Mutating a minibinder against an HTH marR-type domain-containing protein

The target is an HTH marR-type domain-containing protein.

Target sequence: MAEHTICLLVKLGQVAFRIAEDGIGGTGLRVRHYSVLQALADNGAMPQLALGSFLRIDPATMVTSLDDLERAGYAERTRDPQDRRRYAVDITAEGRKVLARLNRTLVDLDGEILADLGTTERQSLHVLLDGLAGSPALTSLFDTVREQNGGKRA

Starting binder: SREAVLRELEREADRLYRRWEASPRRSSLAAQLLFKVRRAIRRFRASGGDDDEALEALVREARKIFREVDRILARPEERERQ

Predicted complex (target, then binder):
Amino acid sequence: MAEHTICLLVKLGQVAFRIAEDGIGGTGLRVRHYSVLQALADNGAMPQLALGSFLRIDPATMVTSLDDLERAGYAERTRDPQDRRRYAVDITAEGRKVLARLNRTLVDLDGEILADLGTTERQSLHVLLDGLAGSPALTSLFDTVREQNGGKRA
Amino acid sequence: SREAVLRELEREADRLYRRWEASPRRSSLAAQLLFKVRRAIRRFRASGGDDDEALEALVREARKIFREVDRILARPEERERQ
Repeated sequence: MAEHTICLLVKLGQVAFRIAEDGIGGTGLRVRHYSVLQALADNGAMPQLALGSFLRIDPATMVTSLDDLERAGYAERTRDPQDRRRYAVDITAEGRKVLARLNRTLVDLDGEILADLGTTERQSLHVLLDGLAGSPALTSLFDTVREQNGGKRA
Repeated sequence: SREAVLRELEREADRLYRRWEASPRRSSLAAQLLFKVRRAIRRFRASGGDDDEALEALVREARKIFREVDRILARPEERERQ
């Protein structure tokens, strides 16, 4: 009997994460930094709390990640026009440039990690993974499990 | 006007965001849904903002999302366990 699908996902996720960290590391950034930059590019400026929940990154790691990105000039805090006491995080022009480089690296890594799959198989895999990543049922399950394990915030 | 419709959607999203921010769990699903609406509005404006059929589809999807977020925020698990 082959392994359960969830076990394969865990195993592949750990491997993919290590490979991505290694490939991204040449920029001085981590996968968590990429995730922040990509979310900002996709969504525009976001409050820090919303960004952390959106990415499922804990508050301490989020603070550190944003400090790193601000120091590098890739992100900045801006005053929220609808709440004068809150700051929104936004990507900078330099952040967009490094994000483009990171995305090119990730395209190359996809080619390497999926080398044993044909074009049709890669397309099918991407469609399934994209659908699953956007699944309301899966995200709701994650929220429920996080609550039962002490309410940790991502 | 189209812009007035978009501003109304943005105001509702902001009201739901404030409820989300105050909630004890800050559901990741609710946050993702609210930013999906903001992203759709940004894309519609970036495309020129003059396609009435696209605006109608955006409004329908946004209202569906708002109902789901409202339902999430009303769930008992959004209250602190004693």

Every structure and every effect on binding described here is predicted by computation rather than measured.

1. The first candidate mutates the binder's glutamate 21 to aspartate, phenylalanine 35 to proline and arginine 81 to tyrosine, one in each helix. The starting design has no reliable placement on the target, so the old contacts are unknown. The set is predicted to destabilize the complex and is dropped. The placement stays uncertain, so contacts offer no explanation, although proline may disrupt helix 2.

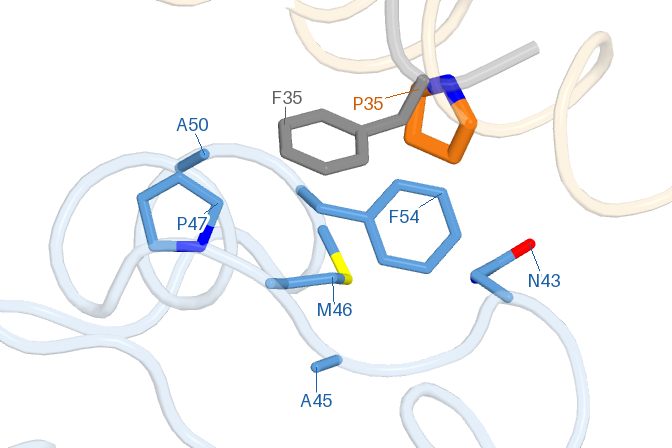
Phenylalanine 35 to proline, with the old side chain in gray, the new one in orange and target residues, including Met46 and Phe54, in blue. Dashes in these pictures mark polar contacts in a single prediction; the text counts only contacts that most of the models share.

2. Serine 23 to aspartate and arginine 25 to lysine alter the binder's loop after helix 1, while serine 28 to asparagine alters the start of helix 2. Again there are no dependable old contacts. Predicted stability is essentially unchanged, and the starting design stays. These polar swaps still leave the binder without a defined site.

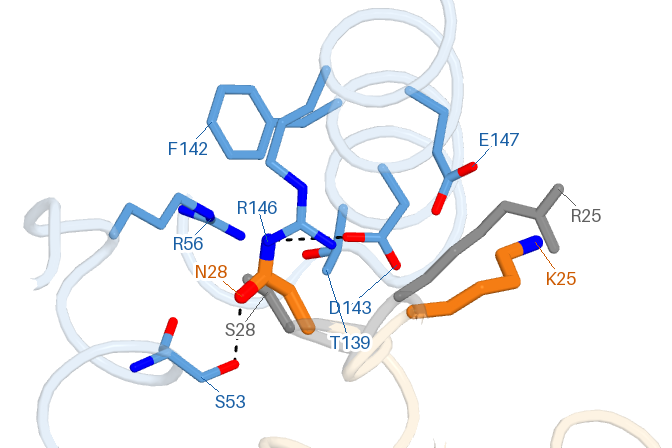
Serine 28 to asparagine and arginine 25 to lysine, with target Ser53, Asp143 and Arg146.

3. This candidate combines proline 24 to alanine and arginine 25 to tyrosine in the loop with glutamine 32 to arginine in helix 2, none with known partners. It is predicted to stabilize the complex and becomes the best design so far. The binder now has a defined position. Its Ala24 and Tyr25 backbones hydrogen-bond to target Arg153 and Arg146, respectively, and Tyr25 rests against target Glu147, Gly151 and Lys152. Arg32 lies against target Phe54 and bonds to its backbone. Replacing proline frees a backbone NH and may let the loop fit, but no mutation is tested alone.

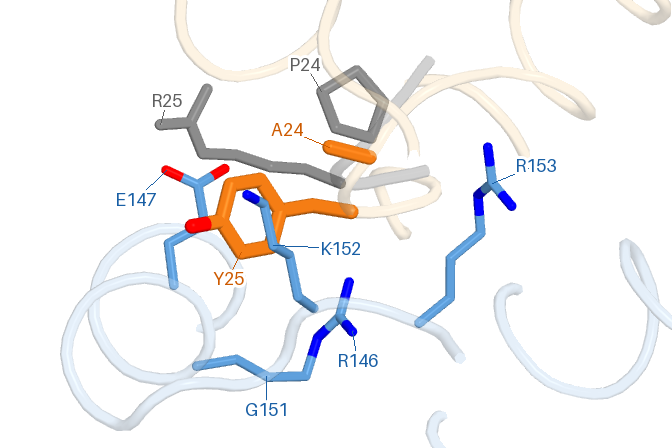
Arginine 25 to tyrosine and proline 24 to alanine, with target Arg146, Glu147, Lys152 and Arg153.

4. Next come tryptophan 20 to arginine in helix 1 and glutamate 80 to aspartate in helix 3. Trp20 covers target Leu49, Ala50 and Ser53, whereas Glu80 only grazes target Lys152. The pair is predicted to destabilize the complex greatly and is discarded. The binder loses its defined position, plausibly because a charged arginine suits that largely nonpolar patch poorly.

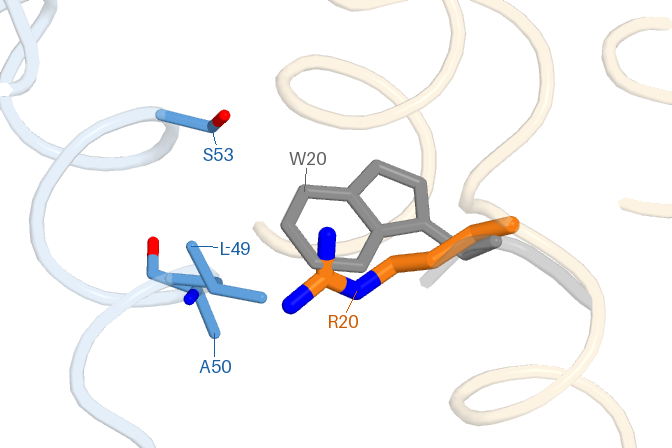
Tryptophan 20 to arginine, overlaid on the earlier pose, with target Leu49, Ala50 and Ser53.

5. The mutations are serine 27 to alanine in the loop, plus leucine 29 to methionine and arginine 42 to tyrosine in helix 2. Ser27 and the Leu29 backbone hydrogen-bond to target Asp143, Leu29 touches target Pro136 and Thr139, and Arg42 bonds to the target's Asn43 backbone. A large destabilization is predicted, so none is kept. No reliable arrangement emerges, and losing the serine hydroxyl that engages Asp143 is one possible cause.

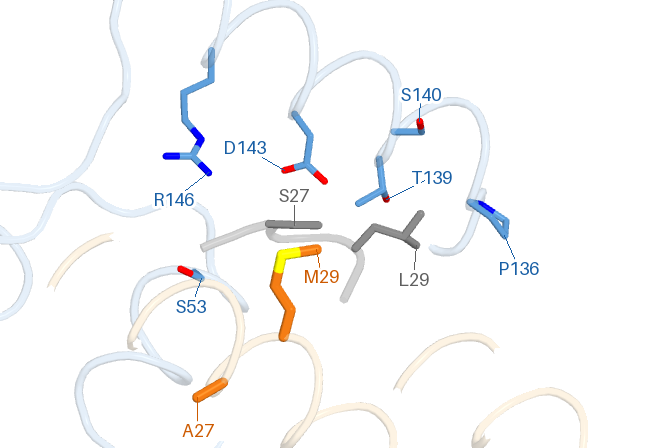
Leucine 29 to methionine and serine 27 to alanine, overlaid on the earlier pose, with target Pro136, Thr139 and Asp143.

6. Tyrosine 17 to methionine in helix 1 accompanies arginine 26 to leucine in the loop. Tyr17 touches target Pro47, Ala50 and Arg86, while Arg26 lies against target Leu49 and the similarly charged Arg153. The candidate is predicted to stabilize the complex and is carried forward. Met17 touches only Ala50, and Leu26 keeps the old packing and backbone bonds without the charge. Binder Arg18 gains a salt bridge to target Asp80, so a resettled helix 1 may contribute.

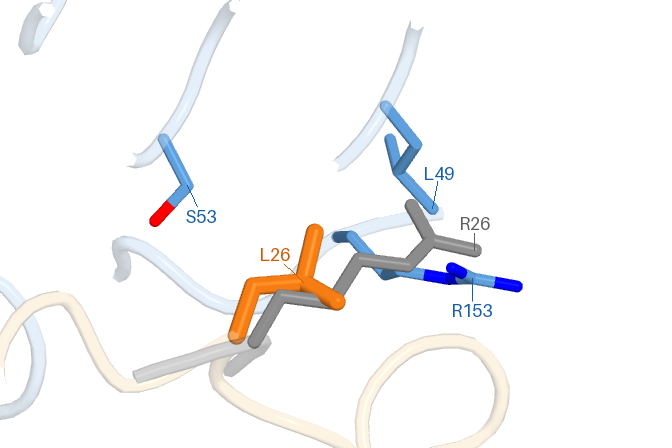
Arginine 26 to leucine, with target Leu49, Ser53 and Arg153.

7. This candidate carries arginine 38 to tryptophan in helix 2, with arginine 75 to histidine and arginine 81 to tryptophan in helix 3. Arg38 and Arg81 bond to the target backbone at Ala45 and Ala154, respectively, and Arg75 pairs with target Glu147. The mutations are predicted to destabilize the complex and are dropped. None of the new residues holds a steady contact, and new bonds from binder Ser28 apparently fail to compensate.

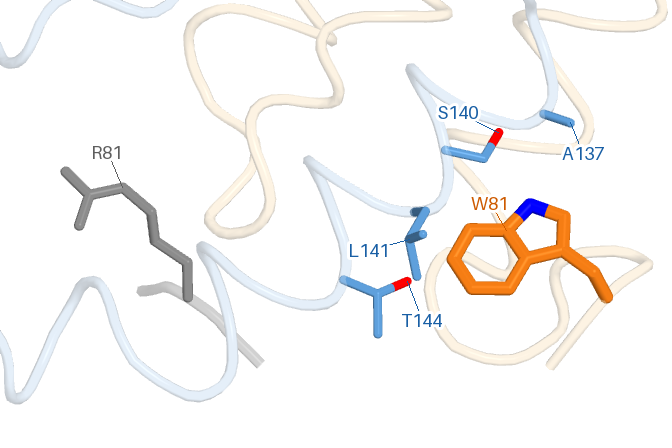
Arginine 81 to tryptophan, with the old binder overlaid on the new pose beside target Ala137, Ser140, Leu141 and Thr144.

8. Tryptophan 20 to histidine is paired with phenylalanine 35 to methionine. Trp20 sits on target Leu49, Ala50 and Ser53, and Phe35 on target Asn43, Met46, Ala50 and Phe54. Together they are predicted to destabilize the complex severely, leaving candidate 6 as the best design so far. The binder cannot be placed with confidence. Shrinking both aromatic residues may remove too much packing in this background.

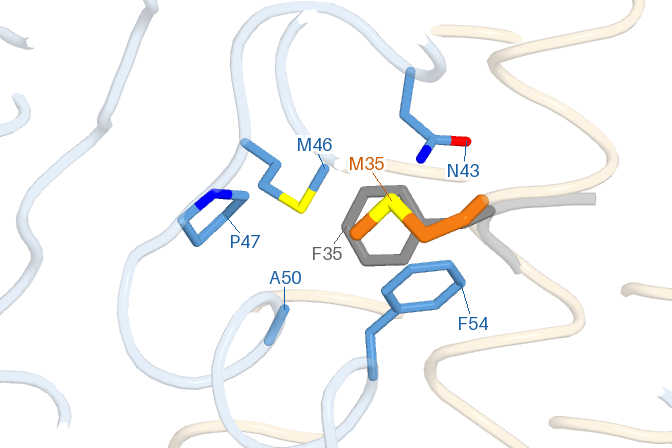
Phenylalanine 35 to methionine, with target Asn43, Met46, Ala50 and Phe54.

9. Here tryptophan 20 to histidine comes with two loop mutations, serine 23 to glycine and leucine 26 to arginine. Trp20 covers the same patch, Ser23 brushes target Arg153, and Leu26 touches target Leu49 and Arg153. This combination is predicted to stabilize the complex and is adopted. His20 makes only light contact, Gly23 has no steady partner, and Arg26 rests on Leu49. Binder Asp14 gains a salt bridge to target Arg86, and binder Ala31 meets target Ser53 and Phe54. Glycine may let the helices settle differently, and leucine at 26 is evidently dispensable here.

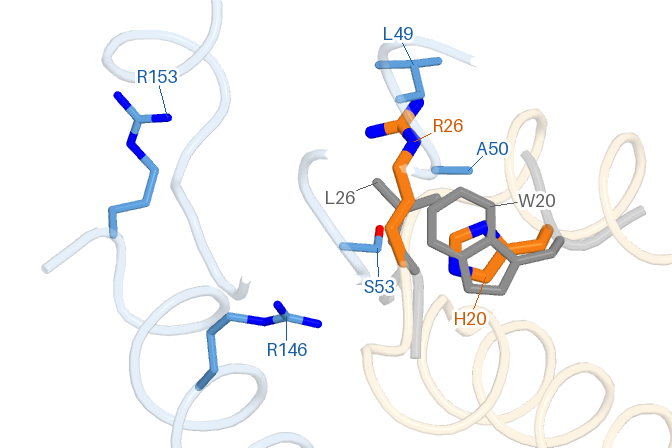
Leucine 26 to arginine and tryptophan 20 to histidine, with target Leu49, Ala50, Ser53 and Arg153.

10. Arginine 2 to lysine in helix 1 joins proline 76 to aspartate and arginine 79 to lysine in helix 3. None of the old residues touches the target consistently. The prediction is a stabilized complex, and all three are kept. Lys79 forms a salt bridge with target Glu147, and binder His20 gains a hydrogen bond to target Ser53. These gains may outweigh having Asp76 near the negative Glu147. Lys2 has no steady partner.

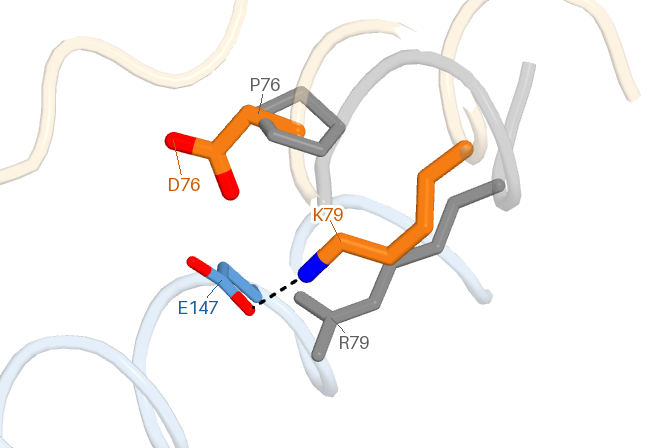
Arginine 79 to lysine and proline 76 to aspartate, with target Glu147.

11. The next set is arginine 26 to phenylalanine, alanine 31 to isoleucine in helix 2, and arginine 75 to asparagine. Arg26 contacts target Leu49 and Arg146, Ala31 sits against target Ser53 and Phe54, and Arg75 pairs with target Glu147. It is predicted to destabilize the complex strongly and is set aside. Phe26 lies on Ser53 and Arg146, Ile31 keeps the same neighbors, and Asn75 loses the salt bridge. Binder Glu21 leaves target Pro47 and Arg86, suggesting that added bulk displaces helix 1.

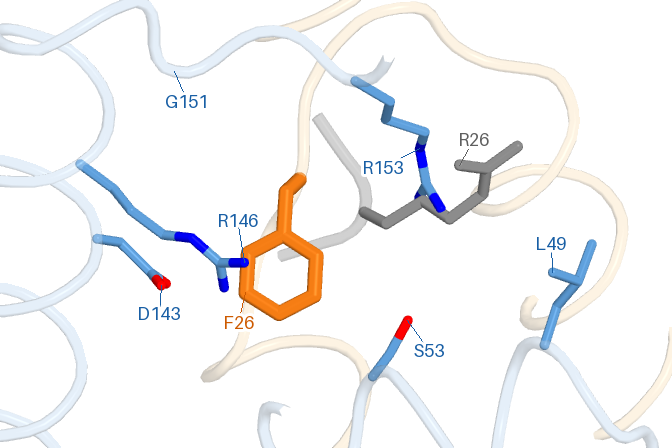
Arginine 26 to phenylalanine, with target Leu49, Ser53 and Arg146.

12. Helix 2 receives phenylalanine 35 to methionine, arginine 38 to isoleucine and arginine 39 to lysine. Phe35 covers the patch around target Met46 and Phe54, Arg38 bonds to the target backbone at Asn43 and Ala45, and Arg39 bonds to Asn43. The candidate is predicted to stabilize the complex and becomes the best design so far. Met35 retains Met46 and Phe54, while Ile38 has no steady contact. Lys39 bonds to the target's Asp42 backbone, and binder Arg42 takes over the Ala45 bond. Since methionine also appears in candidate 8, its value probably depends on the surrounding sequence.

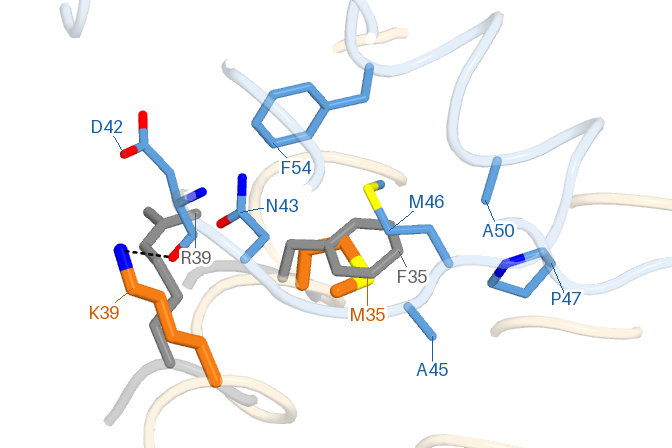
Phenylalanine 35 to methionine and arginine 39 to lysine, with target Asp42, Asn43, Met46 and Phe54.

13. This candidate makes aspartate 14 to alanine and histidine 20 to tyrosine in helix 1, plus lysine 79 to methionine. Asp14 and Lys79 form salt bridges with target Arg86 and Glu147, respectively, and His20 bonds to target Ser53. The complex is predicted to be greatly destabilized, and the set is dropped. Tyr20 still bonds to Ser53 and Met79 touches Glu147, but both bridges disappear, as does the one from binder Arg18 to target Asp80. Lost charge pairing is the likeliest cause.

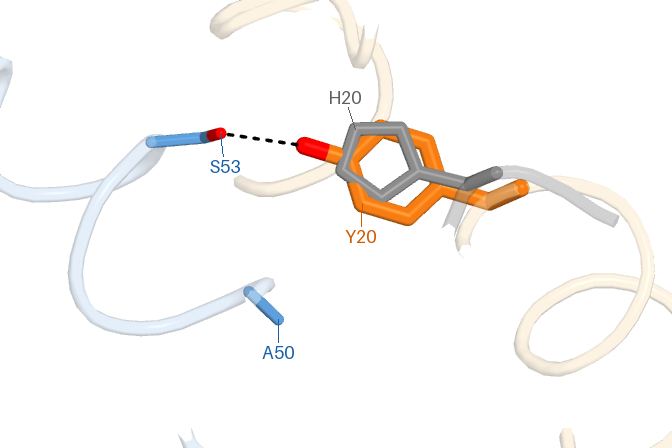
Histidine 20 to tyrosine, with target Ala50 and Ser53.

14. Glutamate 21 to alanine is combined with arginine 26 to lysine and arginine 32 to lysine. Glu21 lies against target Pro47 and Leu49 and pairs with target Arg86. Arg26 contacts target Leu49, Ser53 and Arg146, and Arg32 holds target Phe54. The trio is predicted to destabilize the complex sharply and is discarded. No dependable placement remains. Both lysines preserve charge, so the lost glutamate is a natural suspect, though arginine's shape and hydrogen bonding may also matter.

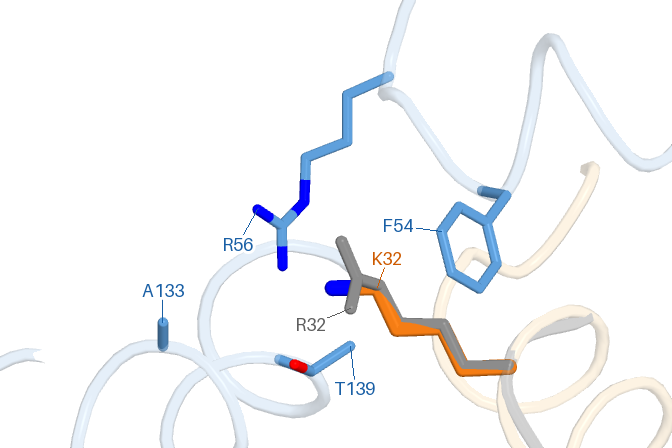
Arginine 32 to lysine, with target Phe54, Arg56, Ala133 and Thr139.

15. Next are methionine 17 to valine and arginine 18 to lysine in helix 1, with serine 28 to tryptophan. Met17 touches target Ala50, Arg18 pairs with target Asp80 and Asp83, and Ser28 hydrogen-bonds to target Ser53 and Asp143. They are predicted to destabilize the complex heavily, so candidate 12 stands. The binder's position becomes uncertain, perhaps because tryptophan cannot fit where serine links two target helices.

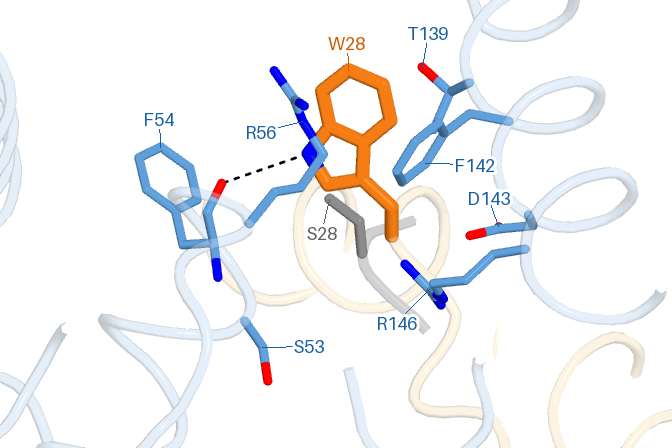
Serine 28 to tryptophan, with target Ser53, Arg56, Phe142 and Asp143.

16. The loop takes alanine 24 to tyrosine and serine 27 to histidine. Ala24 shares a backbone hydrogen bond with target Arg153, and Ser27 bonds to target Asp143. Strong destabilization is predicted, and neither is retained. Tyr24 finds no steady partner, His27 touches Asp143 without the bond, and binder Tyr25 loses its bond to target Arg146. Larger side chains appear to shift the loop out of register.

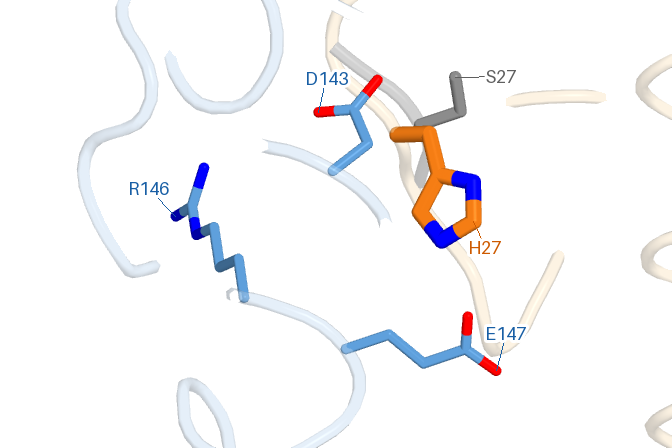
Serine 27 to histidine, with target Asp143, Arg146 and Glu147.

17. Glutamate 21 to histidine comes with serine 28 to arginine. Glu21 pairs with target Arg86, while Ser28 links target Ser53 and Asp143. This pair is predicted to destabilize the complex greatly and is dropped. With no trustworthy arrangement to inspect, a lost salt bridge and crowding at position 28 are both plausible reasons.

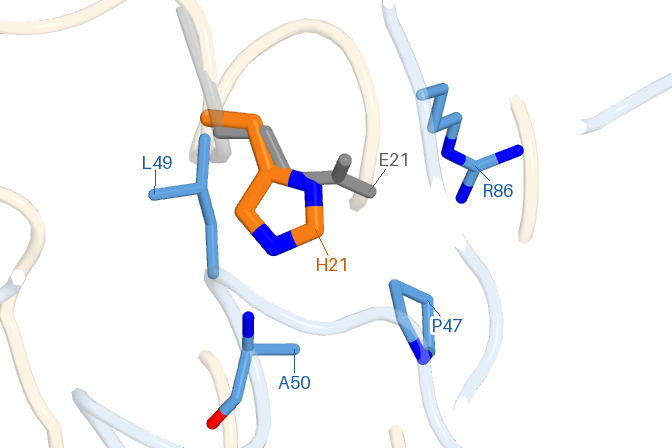
Glutamate 21 to histidine, overlaid on the earlier pose, with target Pro47, Leu49 and Arg86.

18. This candidate mutates glutamate 21 to tyrosine and methionine 35 to lysine. Glu21 contacts target Pro47, Leu49 and Arg86, and Met35 rests on target Met46 and Phe54. It is predicted to destabilize the complex severely and is not kept. The binder again lacks a defined position, possibly because one mutation removes a paired charge while the other puts a charge on a hydrophobic patch.

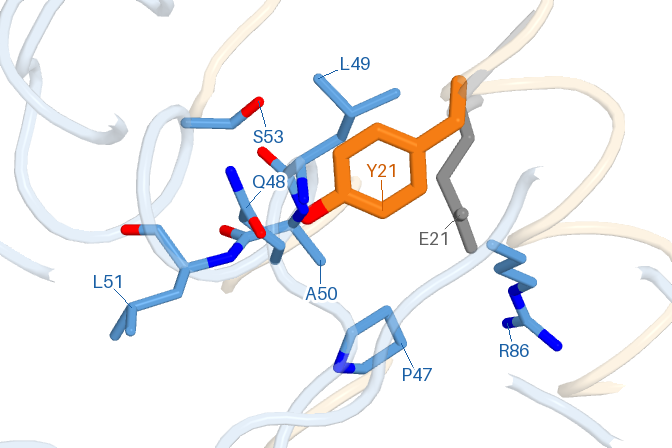
Glutamate 21 to tyrosine, overlaid on the earlier pose, with target Pro47, Leu49 and Arg86.

The best design overall is candidate 12, which builds on candidates 3, 6, 9 and 10, with position 26 back at its original arginine. Its complex is predicted to be far more stable than the starting one, and its interface is modelled with confidence.

Final binder: SKEAVLRELEREADRLMRRHEAGAYRSSLAARLLMKVIKAIRRFRASGGDDDEALEALVREARKIFREVDRILARDEEKERQ

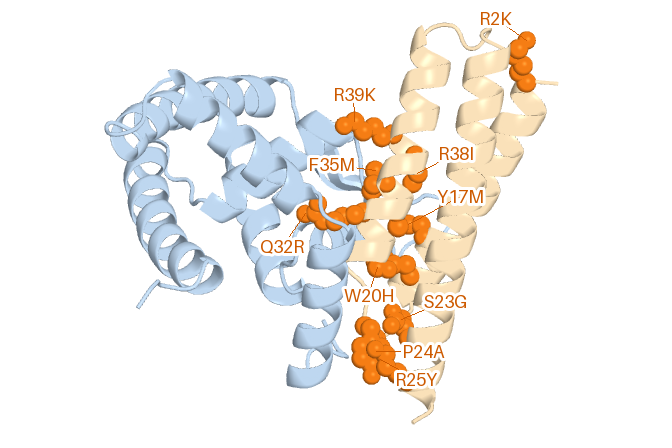
The whole final complex, with the target in pale blue, the binder in pale orange and side chains that differ from the start as orange spheres.

The predictions favor a binder whose helix 1 complements the target's charges: acidic residues at 14 and 21 for target Arg86, and arginine at 18 for target Asp80 and Asp83. Nearby, Met17 covers target Ala50 and His20 bonds to target Ser53. From helix 3, a positive residue at 79 pairs with target Glu147.

Binder positions 24 to 29 work largely through backbone hydrogen bonds to target Ser53, Asp143, Arg146 and Arg153. The favored pattern is alanine at 24, tyrosine at 25, arginine at 26, small hydroxyl side chains at 27 and 28, and leucine at 29. Further along helix 2, the target's Met46 and Phe54 patch takes a small residue at 31, arginine at 32 and a hydrophobic one at 35. Long basic side chains at 39 and 42 reach the target backbone around Asn43.

The predictions disfavor candidates that add bulk at 24, 27, 28 or 31, put arginine at 20, put lysine or proline at 35, or remove the salt bridges. Every candidate changes several residues, so these preferences are inferences that depend on context, as His20 and Met35 show.